Q: A glutamate in one of the target's loops forms a salt bridge with the starting nanobody. What are the two proteins?

The target, a HicA family addiction module toxin from the Patescibacteria group: MTRLPAITHREVIKAARKLGFLKDHQRGSHLVMRNPQNKLRVVIPIHAGRTLKKGTLKGILQDLEISTKDFVKLLKTKK

The starting nanobody, numbered sequentially along the chain: QVQLQESGGGLVQAGGSLRLSCAKSGRDVKFLRVGWFRQAPGKEREFVAAIILIIDSTNYADSVKGRFTILRDKGMNTAYLQMNSLEPEDTAVYYCAASWRFTKPRTAYGFWGQGTQVTVSS

Here is the predicted structure of the unmutated complex.
Amino acid sequence: MTRLPAITHREVIKAARKLGFLKDHQRGSHLVMRNPQNKLRVVIPIHAGRTLKKGTLKGILQDLEISTKDFVKLLKTKK
Amino acid sequence: QVQLQESGGGLVQAGGSLRLSCAKSGRDVKFLRVGWFRQAPGKEREFVAAIILIIDSTNYADSVKGRFTILRDKGMNTAYLQMNSLEPEDTAVYYCAASWRFTKPRTAYGFWGQGTQVTVSS
């Protein structure tokens, strides 16, 4: 079982961009990203200097439709 | 519209090798997963191999492990299927499939090719 790493919103945004998500708009402290091809949507809390809570991160990974295992691999890709 | 077209099929002796290619044409759609499936006469279509392109994660049906290799085709944003040590039981129509979604390497493919015949004689 792959453990979720401590992750900031910036790292999640990078991963989402690798999956084809683009910034759509921001409402308060929440960024909405959308994938224009497959129409998926994710909401990412923006909290400077803090890591995301594990429950929040799990929900985001579900919306990105990526497993924890594959997400960890994705973080390590060069692009 | 996006079209997928397989090539590289044909007749080969048992123990031989073939490499299947998958060409993408039409709209520039970025695939995240590519899979190969096959269907023998009188049987249901079955999963053969898949690759999640950006992370190079591969998945194989047990019946082909060690003999078949799926390889990324960066130029086409698809994948080759290298088939070695072919057996008569590998005889089938082989289909390239692709998805713009990340999950479930064996299922949920929205883009399909027309198929290419592979026949392995004894």
């Amino acid at each position: 079982m792959t453990r979720l790493p401590a992750i900031t919103h910036r790292e999640v945004i990078k991963a989402a961009r690798k999956l084809g998500f683009l910034k759509d708009h921001q409402r308060g402290s929440h960024l909405v990203m959308r994938n224009p091809q497959n129409k998926l949507r994710v909401v990412i809390p923006i909290h400077a200097g803090r890591t995301l809570k594990k429950g929040t991160l799990k929900g985001i990974l579900q919306d990105l439709e990526i497993s924890t295992k594959d997400f960890v691999k994705l973080l390590k890709t060069k692009k | 519209q996006v079209q997928l077209q397989e090539s590289g099929g044909g007749l080969v002796q048992a123990g031989g090798s073939l490499r299947l290619s998958c060409a993408k044409s039409g709209r520039d759609v970025k695939f995240l997963r590519v899979g190969w499936f096959r269907q023998a006469p009188g049987k249901e279509r079955e999963f053969v191999a898949a690759i999640i392109l950006i992370i190079d994660s591969t998945n194989y049906a047990d019946s082909v492990k060690g003999r078949f290799t799926i390889l990324r085709d960066k130029g086409m944003n698809t994948a080759y299927l290298q088939m070695n040590s072919l057996e008569p039981e590998d005889t089938a129509v082989y289909y390239c499939a692709a998805s713009w979604r990340f999950t479930k390497p064996r299922t949920a493919y929205g883009f399909w090719g027309q198929g290419t015949q592979v026949t392995v004689s004894s």

A: That glutamate is the target's Glu65, at a site where loops meet helices. All structures and outcomes here are computer predictions, not measurements. Each design is compared with the working design, the best so far.

Q: What happens when the binder's Ile55 goes to Tyr in CDR2, with Arg101 to Ser and Phe102 to Tyr in CDR3?

A: Predicted affinity falls sharply. Originally Ile55 rests on the target's Asp70, Lys73 and Leu74, Arg101 pairs with Glu65, and Phe102 contacts Leu19, Ile66 and Asp70. The mutant has no reliable pose, and no single mutation can be blamed.

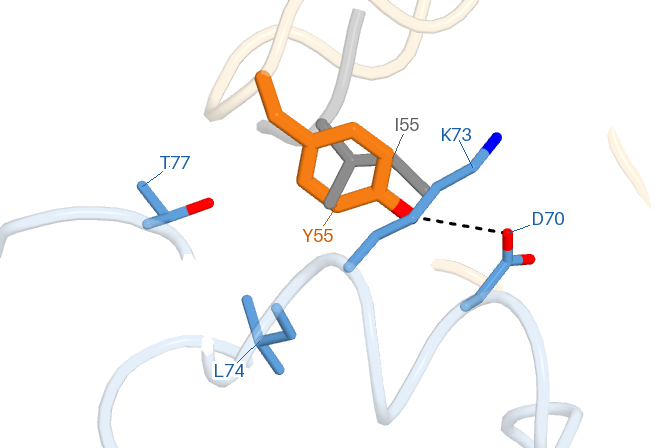
Ile55 to Tyr near Asp70, Lys73 and Leu74, with the old side chain gray, the new one orange and target residues blue. Each close-up shows one of several predicted models, with close polar atoms joined by dashes; the text goes by what most predictions agree on, which may be fewer bonds.

Q: And Arg101 to Asn alone?

A: It is predicted to be harmful. The model cannot place this binder confidently. Asparagine is short and neutral, so losing the salt bridge to the target's Glu65 is the likely cause.

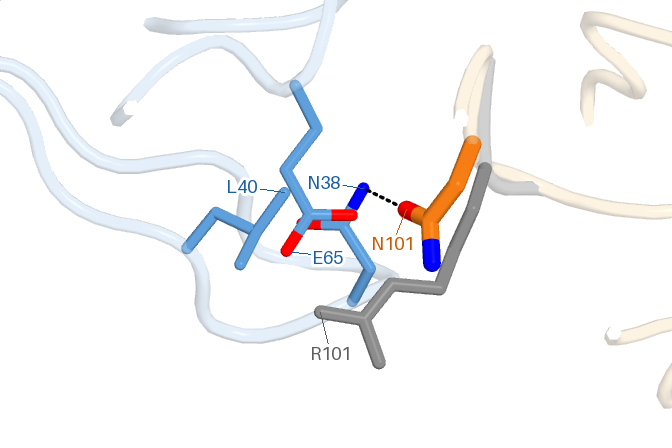
Arg101 to Asn, with the target's Asn38, Leu40 and Glu65.

Q: What about Val29 to Ile, in CDR1?

A: Predicted affinity is about the same. Either side chain only grazes the target's Gln37, so the extra carbon apparently has little to do. Valine stays.

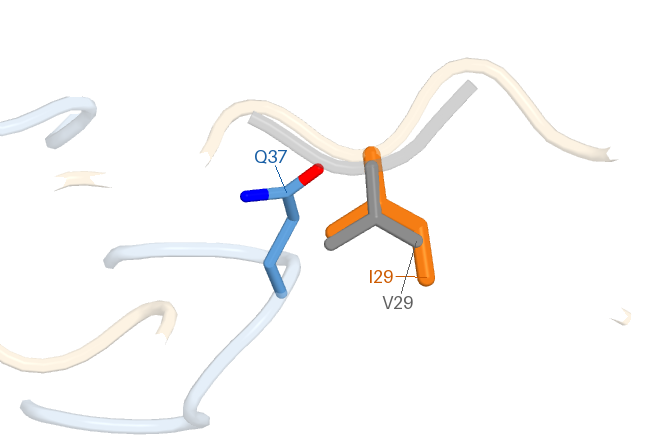
Val29 to Ile beside the target's Gln37.

Q: And its neighbor, Lys30 to Gln?

A: That is predicted to be harmless, though no better, so lysine stays. The hydrogen bond to the target's Gln37 comes from the backbone and survives the swap.

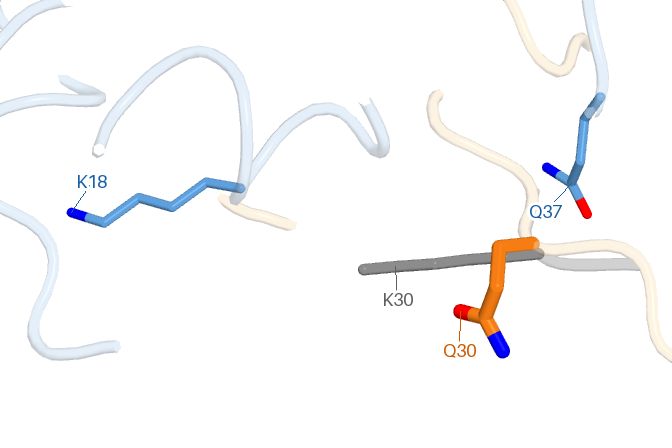
Lys30 to Gln, with the target's Lys18 and Gln37.

Q: What does Phe102 to Leu do in CDR3?

A: The modelled interaction gets much stronger, and this becomes the working design. Phenylalanine touched the target's Leu19, Ile66 and Asp70, while leucine concentrates on Ile66. The binder's Leu32, in CDR1, now packs against Leu19. The smaller side chain may let these hydrophobic surfaces fit together better.

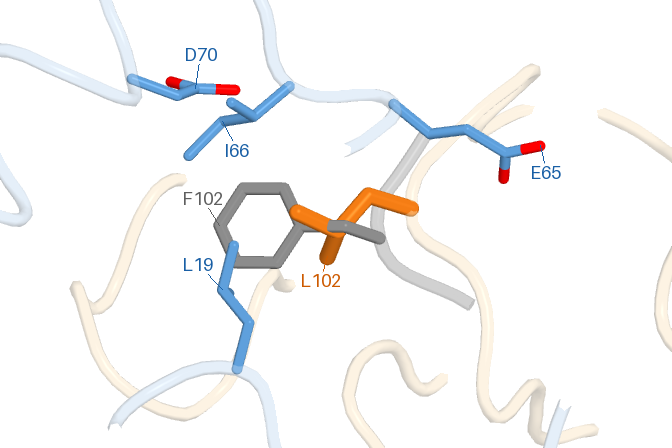
Phe102 to Leu among the target's Leu19, Glu65, Ile66 and Asp70.

Q: What about Trp100 to Leu, Thr103 to Ser and Arg106 to Glu, all in CDR3?

A: Predicted affinity hardly moves, so none is kept. Leu100 retains the packing on the target's Gln37 and the backbone hydrogen bond to Asn38, but stops packing on Asn38. Ser103 only brushes Glu65, where threonine packed, and position 106 has no lasting contact either way. The binder's Arg101 gains the target's Leu40 while Ile54 loses Lys18, so the changes may offset each other.

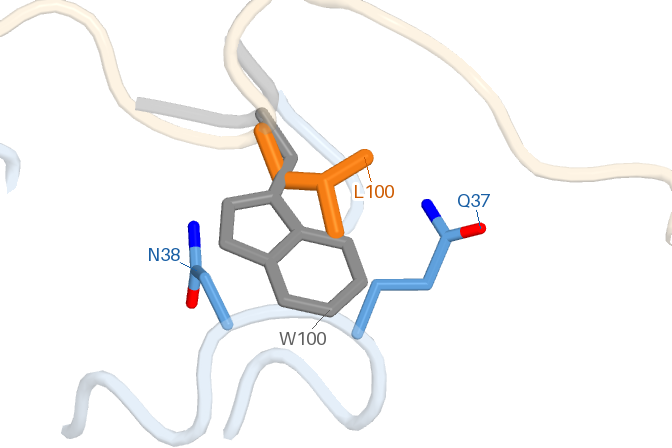
Trp100 to Leu beside the target's Gln37 and Asn38.

Q: And Val29 to Ile, Ile54 to Asp in CDR2, and Leu102 to Gln?

A: The combination is predicted to be very harmful. No dependable pose emerges. Ile54 lay against the target's Lys18 and Leu74, and Leu102 against Ile66. Since Ile29 alone changed little, making those hydrophobic positions polar is the likely trouble, though their shares cannot be separated.

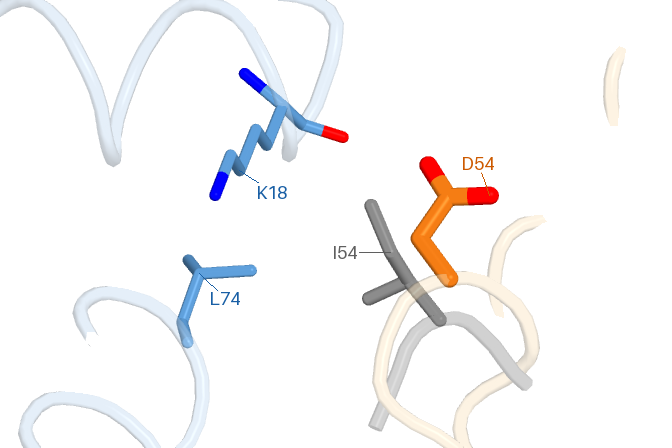
Ile54 to Asp near the target's Lys18 and Leu74.

Q: What does Ile55 to Tyr do by itself?

A: The modelled interaction gets much weaker. Tyrosine still packs on the target's Asp70, Lys73 and Leu74, and even adds a hydrogen bond to Asp70, but the binder's Leu32 loses Leu19. The bulky ring may shift the binder, costing more than the new bond returns.

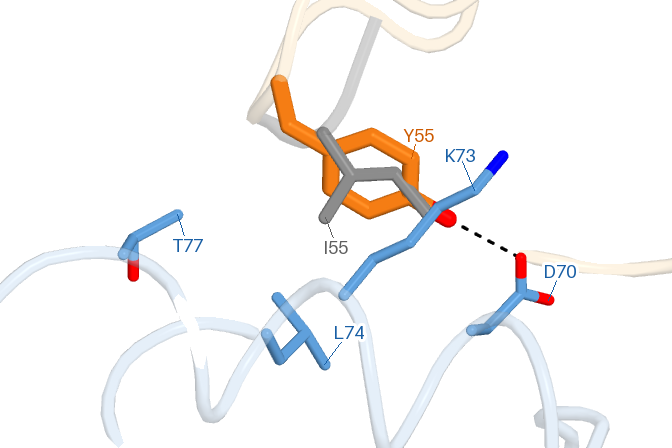
Ile55 to Tyr against the target's Asp70, Lys73, Leu74 and Thr77.

Q: And Ser57 to Val, also in CDR2?

A: It is predicted to be neutral, and serine stays. A hydrogen bond to the target's Asp70 gives way to packing on Lys73, apparently an even trade.

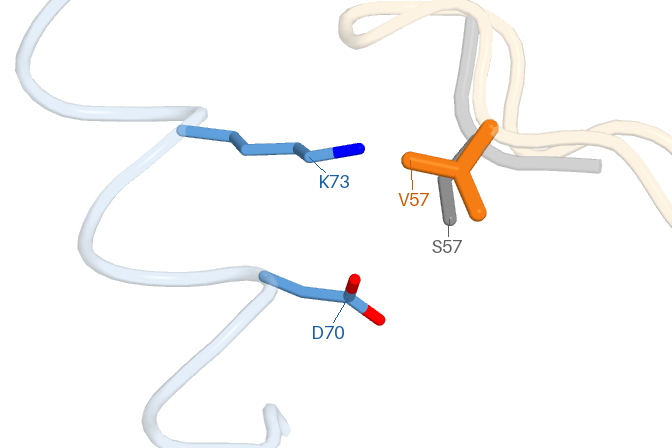
Ser57 to Val, with the target's Asp70 and Lys73.

Q: What about Leu32 to Glu, in CDR1?

A: Predicted affinity falls steeply. Leucine packed on the target's Leu19, whereas glutamate leaves the pose uncertain. Burying a charge against that nonpolar side chain is probably costly.

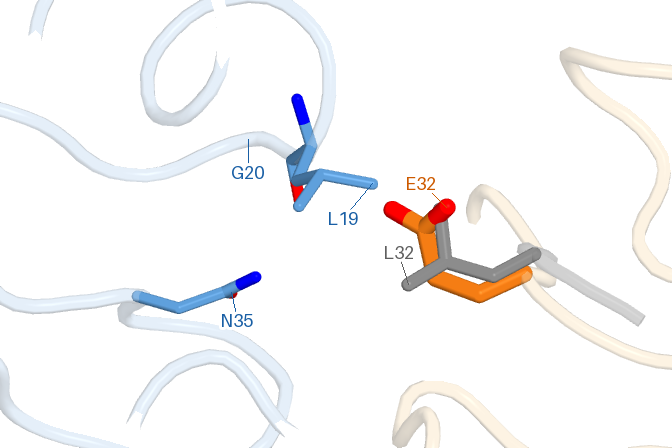
Leu32 to Glu near the target's Leu19, Gly20 and Asn35.

Q: And Leu32 to His?

A: This is predicted to be very harmful too. Histidine keeps the packing on the target's Leu19 and hydrogen bonds to its backbone, while the binder's Arg101 stops packing on Asn38. A flat, polar ring seems to suit this spot poorly despite the added bond.

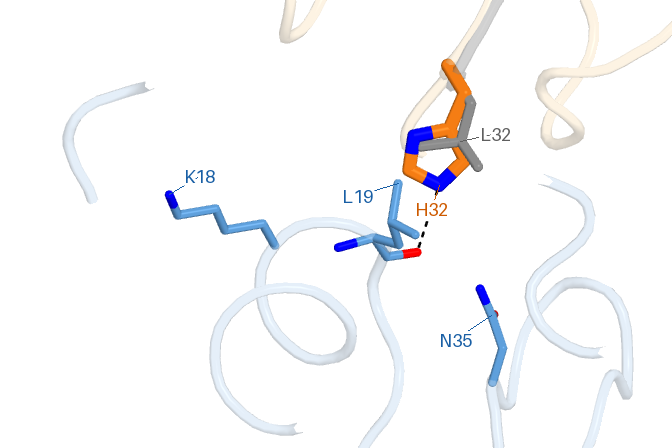
Leu32 to His, with the target's Lys18, Leu19 and Asn35.

Q: What comes of Asp56 to Ala in CDR2, with Trp100 to Leu and Thr103 to Ser?

A: Predicted affinity rises, and all three enter the working design. Leu100 again keeps the target's Gln37 and the backbone bond to Asn38, giving up tryptophan's packing on Asn38. Ser103 now hydrogen bonds to Glu65 as well as packing there. Position 56 has no steady contact before or after. The same CDR3 pair brought no gain alongside Arg106 to Glu, so the accompanying mutation seems to matter, perhaps through charge or loop shape, but none is tested alone.

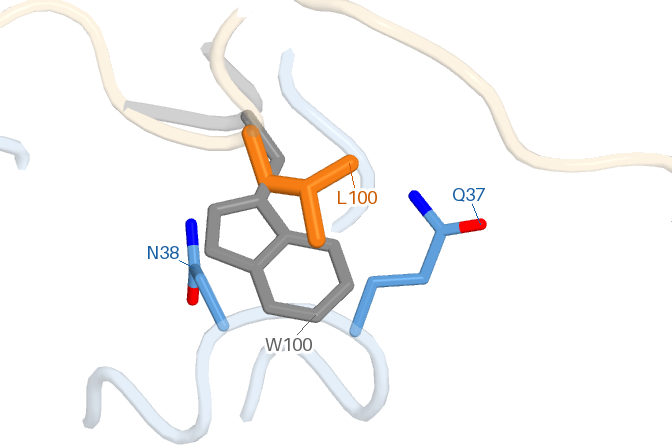
Trp100 to Leu, with the target's Gln37 and Asn38.

Q: How does Leu32 to Met fare?

A: The modelled interaction gets weaker. Both side chains pack on the target's Leu19, so the contacts do not explain it. Leucine's branched shape may fit better than flexible methionine.

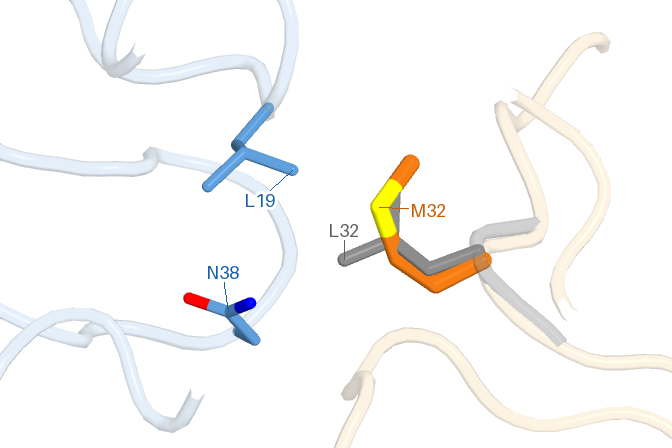
Leu32 to Met near the target's Leu19 and Asn38.

Q: And Leu32 to Phe, Leu100 to Val and Ser103 to Arg?

A: Together they are predicted to be very harmful. Phe32 still meets the target's Leu19, and Val100 keeps leucine's contacts while adding packing on Asn38. Arg103 packs on Glu65 but loses serine's hydrogen bond and forms no salt bridge. That loss or the bulk at position 32 could contribute, but the cause is unresolved.

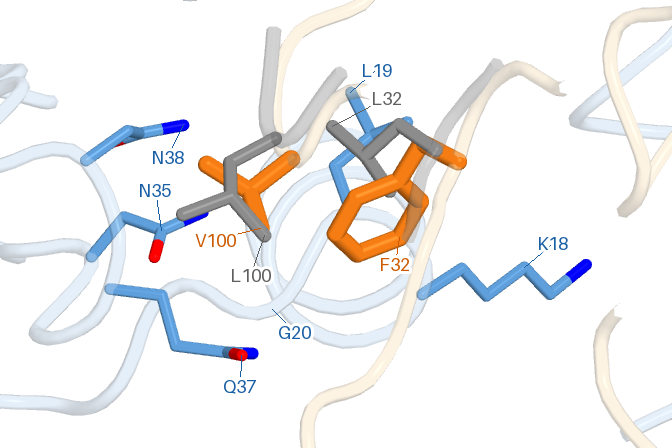
Leu32 to Phe and Leu100 to Val, with target residues including Leu19, Gln37 and Asn38.

Q: What does Lys30 to Gln do in the current working design?

A: Predicted affinity is again essentially unchanged, and lysine stays. Glutamine preserves the backbone bond to the target's Gln37 and adds a hydrogen bond to the backbone of Lys18, which perhaps only replaces one to water.

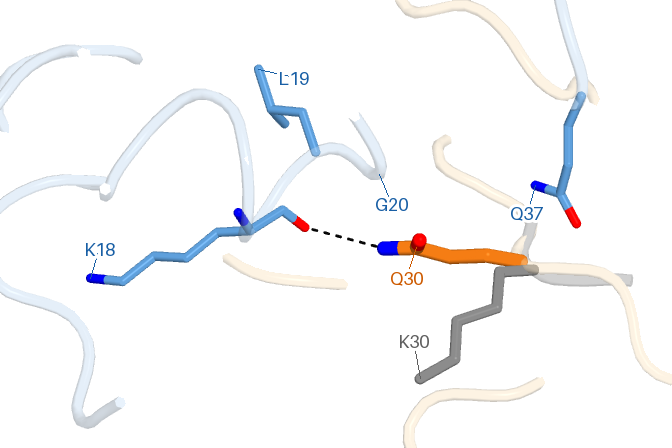
Lys30 to Gln, with the target's Lys18, Leu19, Gly20 and Gln37.

Q: And Ile55 to Tyr, Leu100 to Pro and Arg101 to Asn?

A: The modelled interaction gets far weaker. No trustworthy pose remains. Tyr55 and Asn101 each lowered predicted affinity alone, and asparagine cannot keep the salt bridge to the target's Glu65. Proline restricts the backbone and lacks an amide hydrogen, which might disturb the bond to Asn38, but its own effect is unknown.

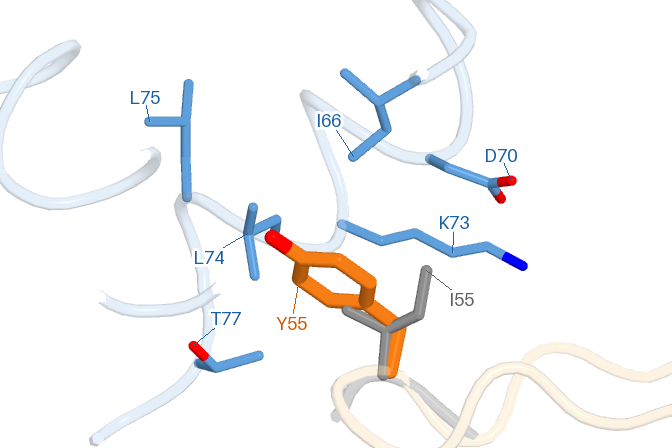
Ile55 to Tyr, laid onto the earlier design's pose, with target residues including Asp70, Lys73 and Leu74.

Q: Which design is best overall?

A: The one carrying Asp56 to Ala, Trp100 to Leu, Phe102 to Leu and Thr103 to Ser. Its predicted affinity is far above the starting design's, and its interface is confidently modelled.

Its sequence: QVQLQESGGGLVQAGGSLRLSCAKSGRDVKFLRVGWFRQAPGKEREFVAAIILIIASTNYADSVKGRFTILRDKGMNTAYLQMNSLEPEDTAVYYCAASLRLSKPRTAYGFWGQGTQVTVSS

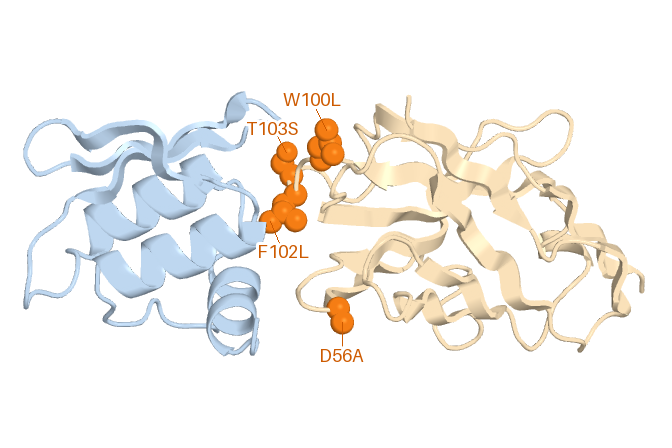
The final complex, with the target pale blue, the binder pale orange and the changed side chains as orange spheres.

Q: What does this target want from a binder?

A: The predictions favor branched aliphatic side chains on its hydrophobic residues. The binder's Leu32 covers the target's Leu19, Leu102 meets Leu19 and Ile66, and Ile55 lies along the helix at Asp70, Lys73 and Leu74. Ile54 adds packing on Leu74 and Lys79.

At the target's Glu65, they favor a long, positive arginine at binder position 101. Serine at 103 hydrogen bonds there too, though its separate value is untested. Binder positions 30 and 100 hold the Gln37 and Asn38 loop through backbone bonds and accept some variation, as do positions 29 and 57.

They disfavor rings at 55 and 102, a short neutral residue at 101, and charged, polar or even methionine replacements at 32. Polar residues at 54 and 102 are suspect, though tried only together. In these models, an extra hydrogen bond does not appear to make up for a poorer hydrophobic fit.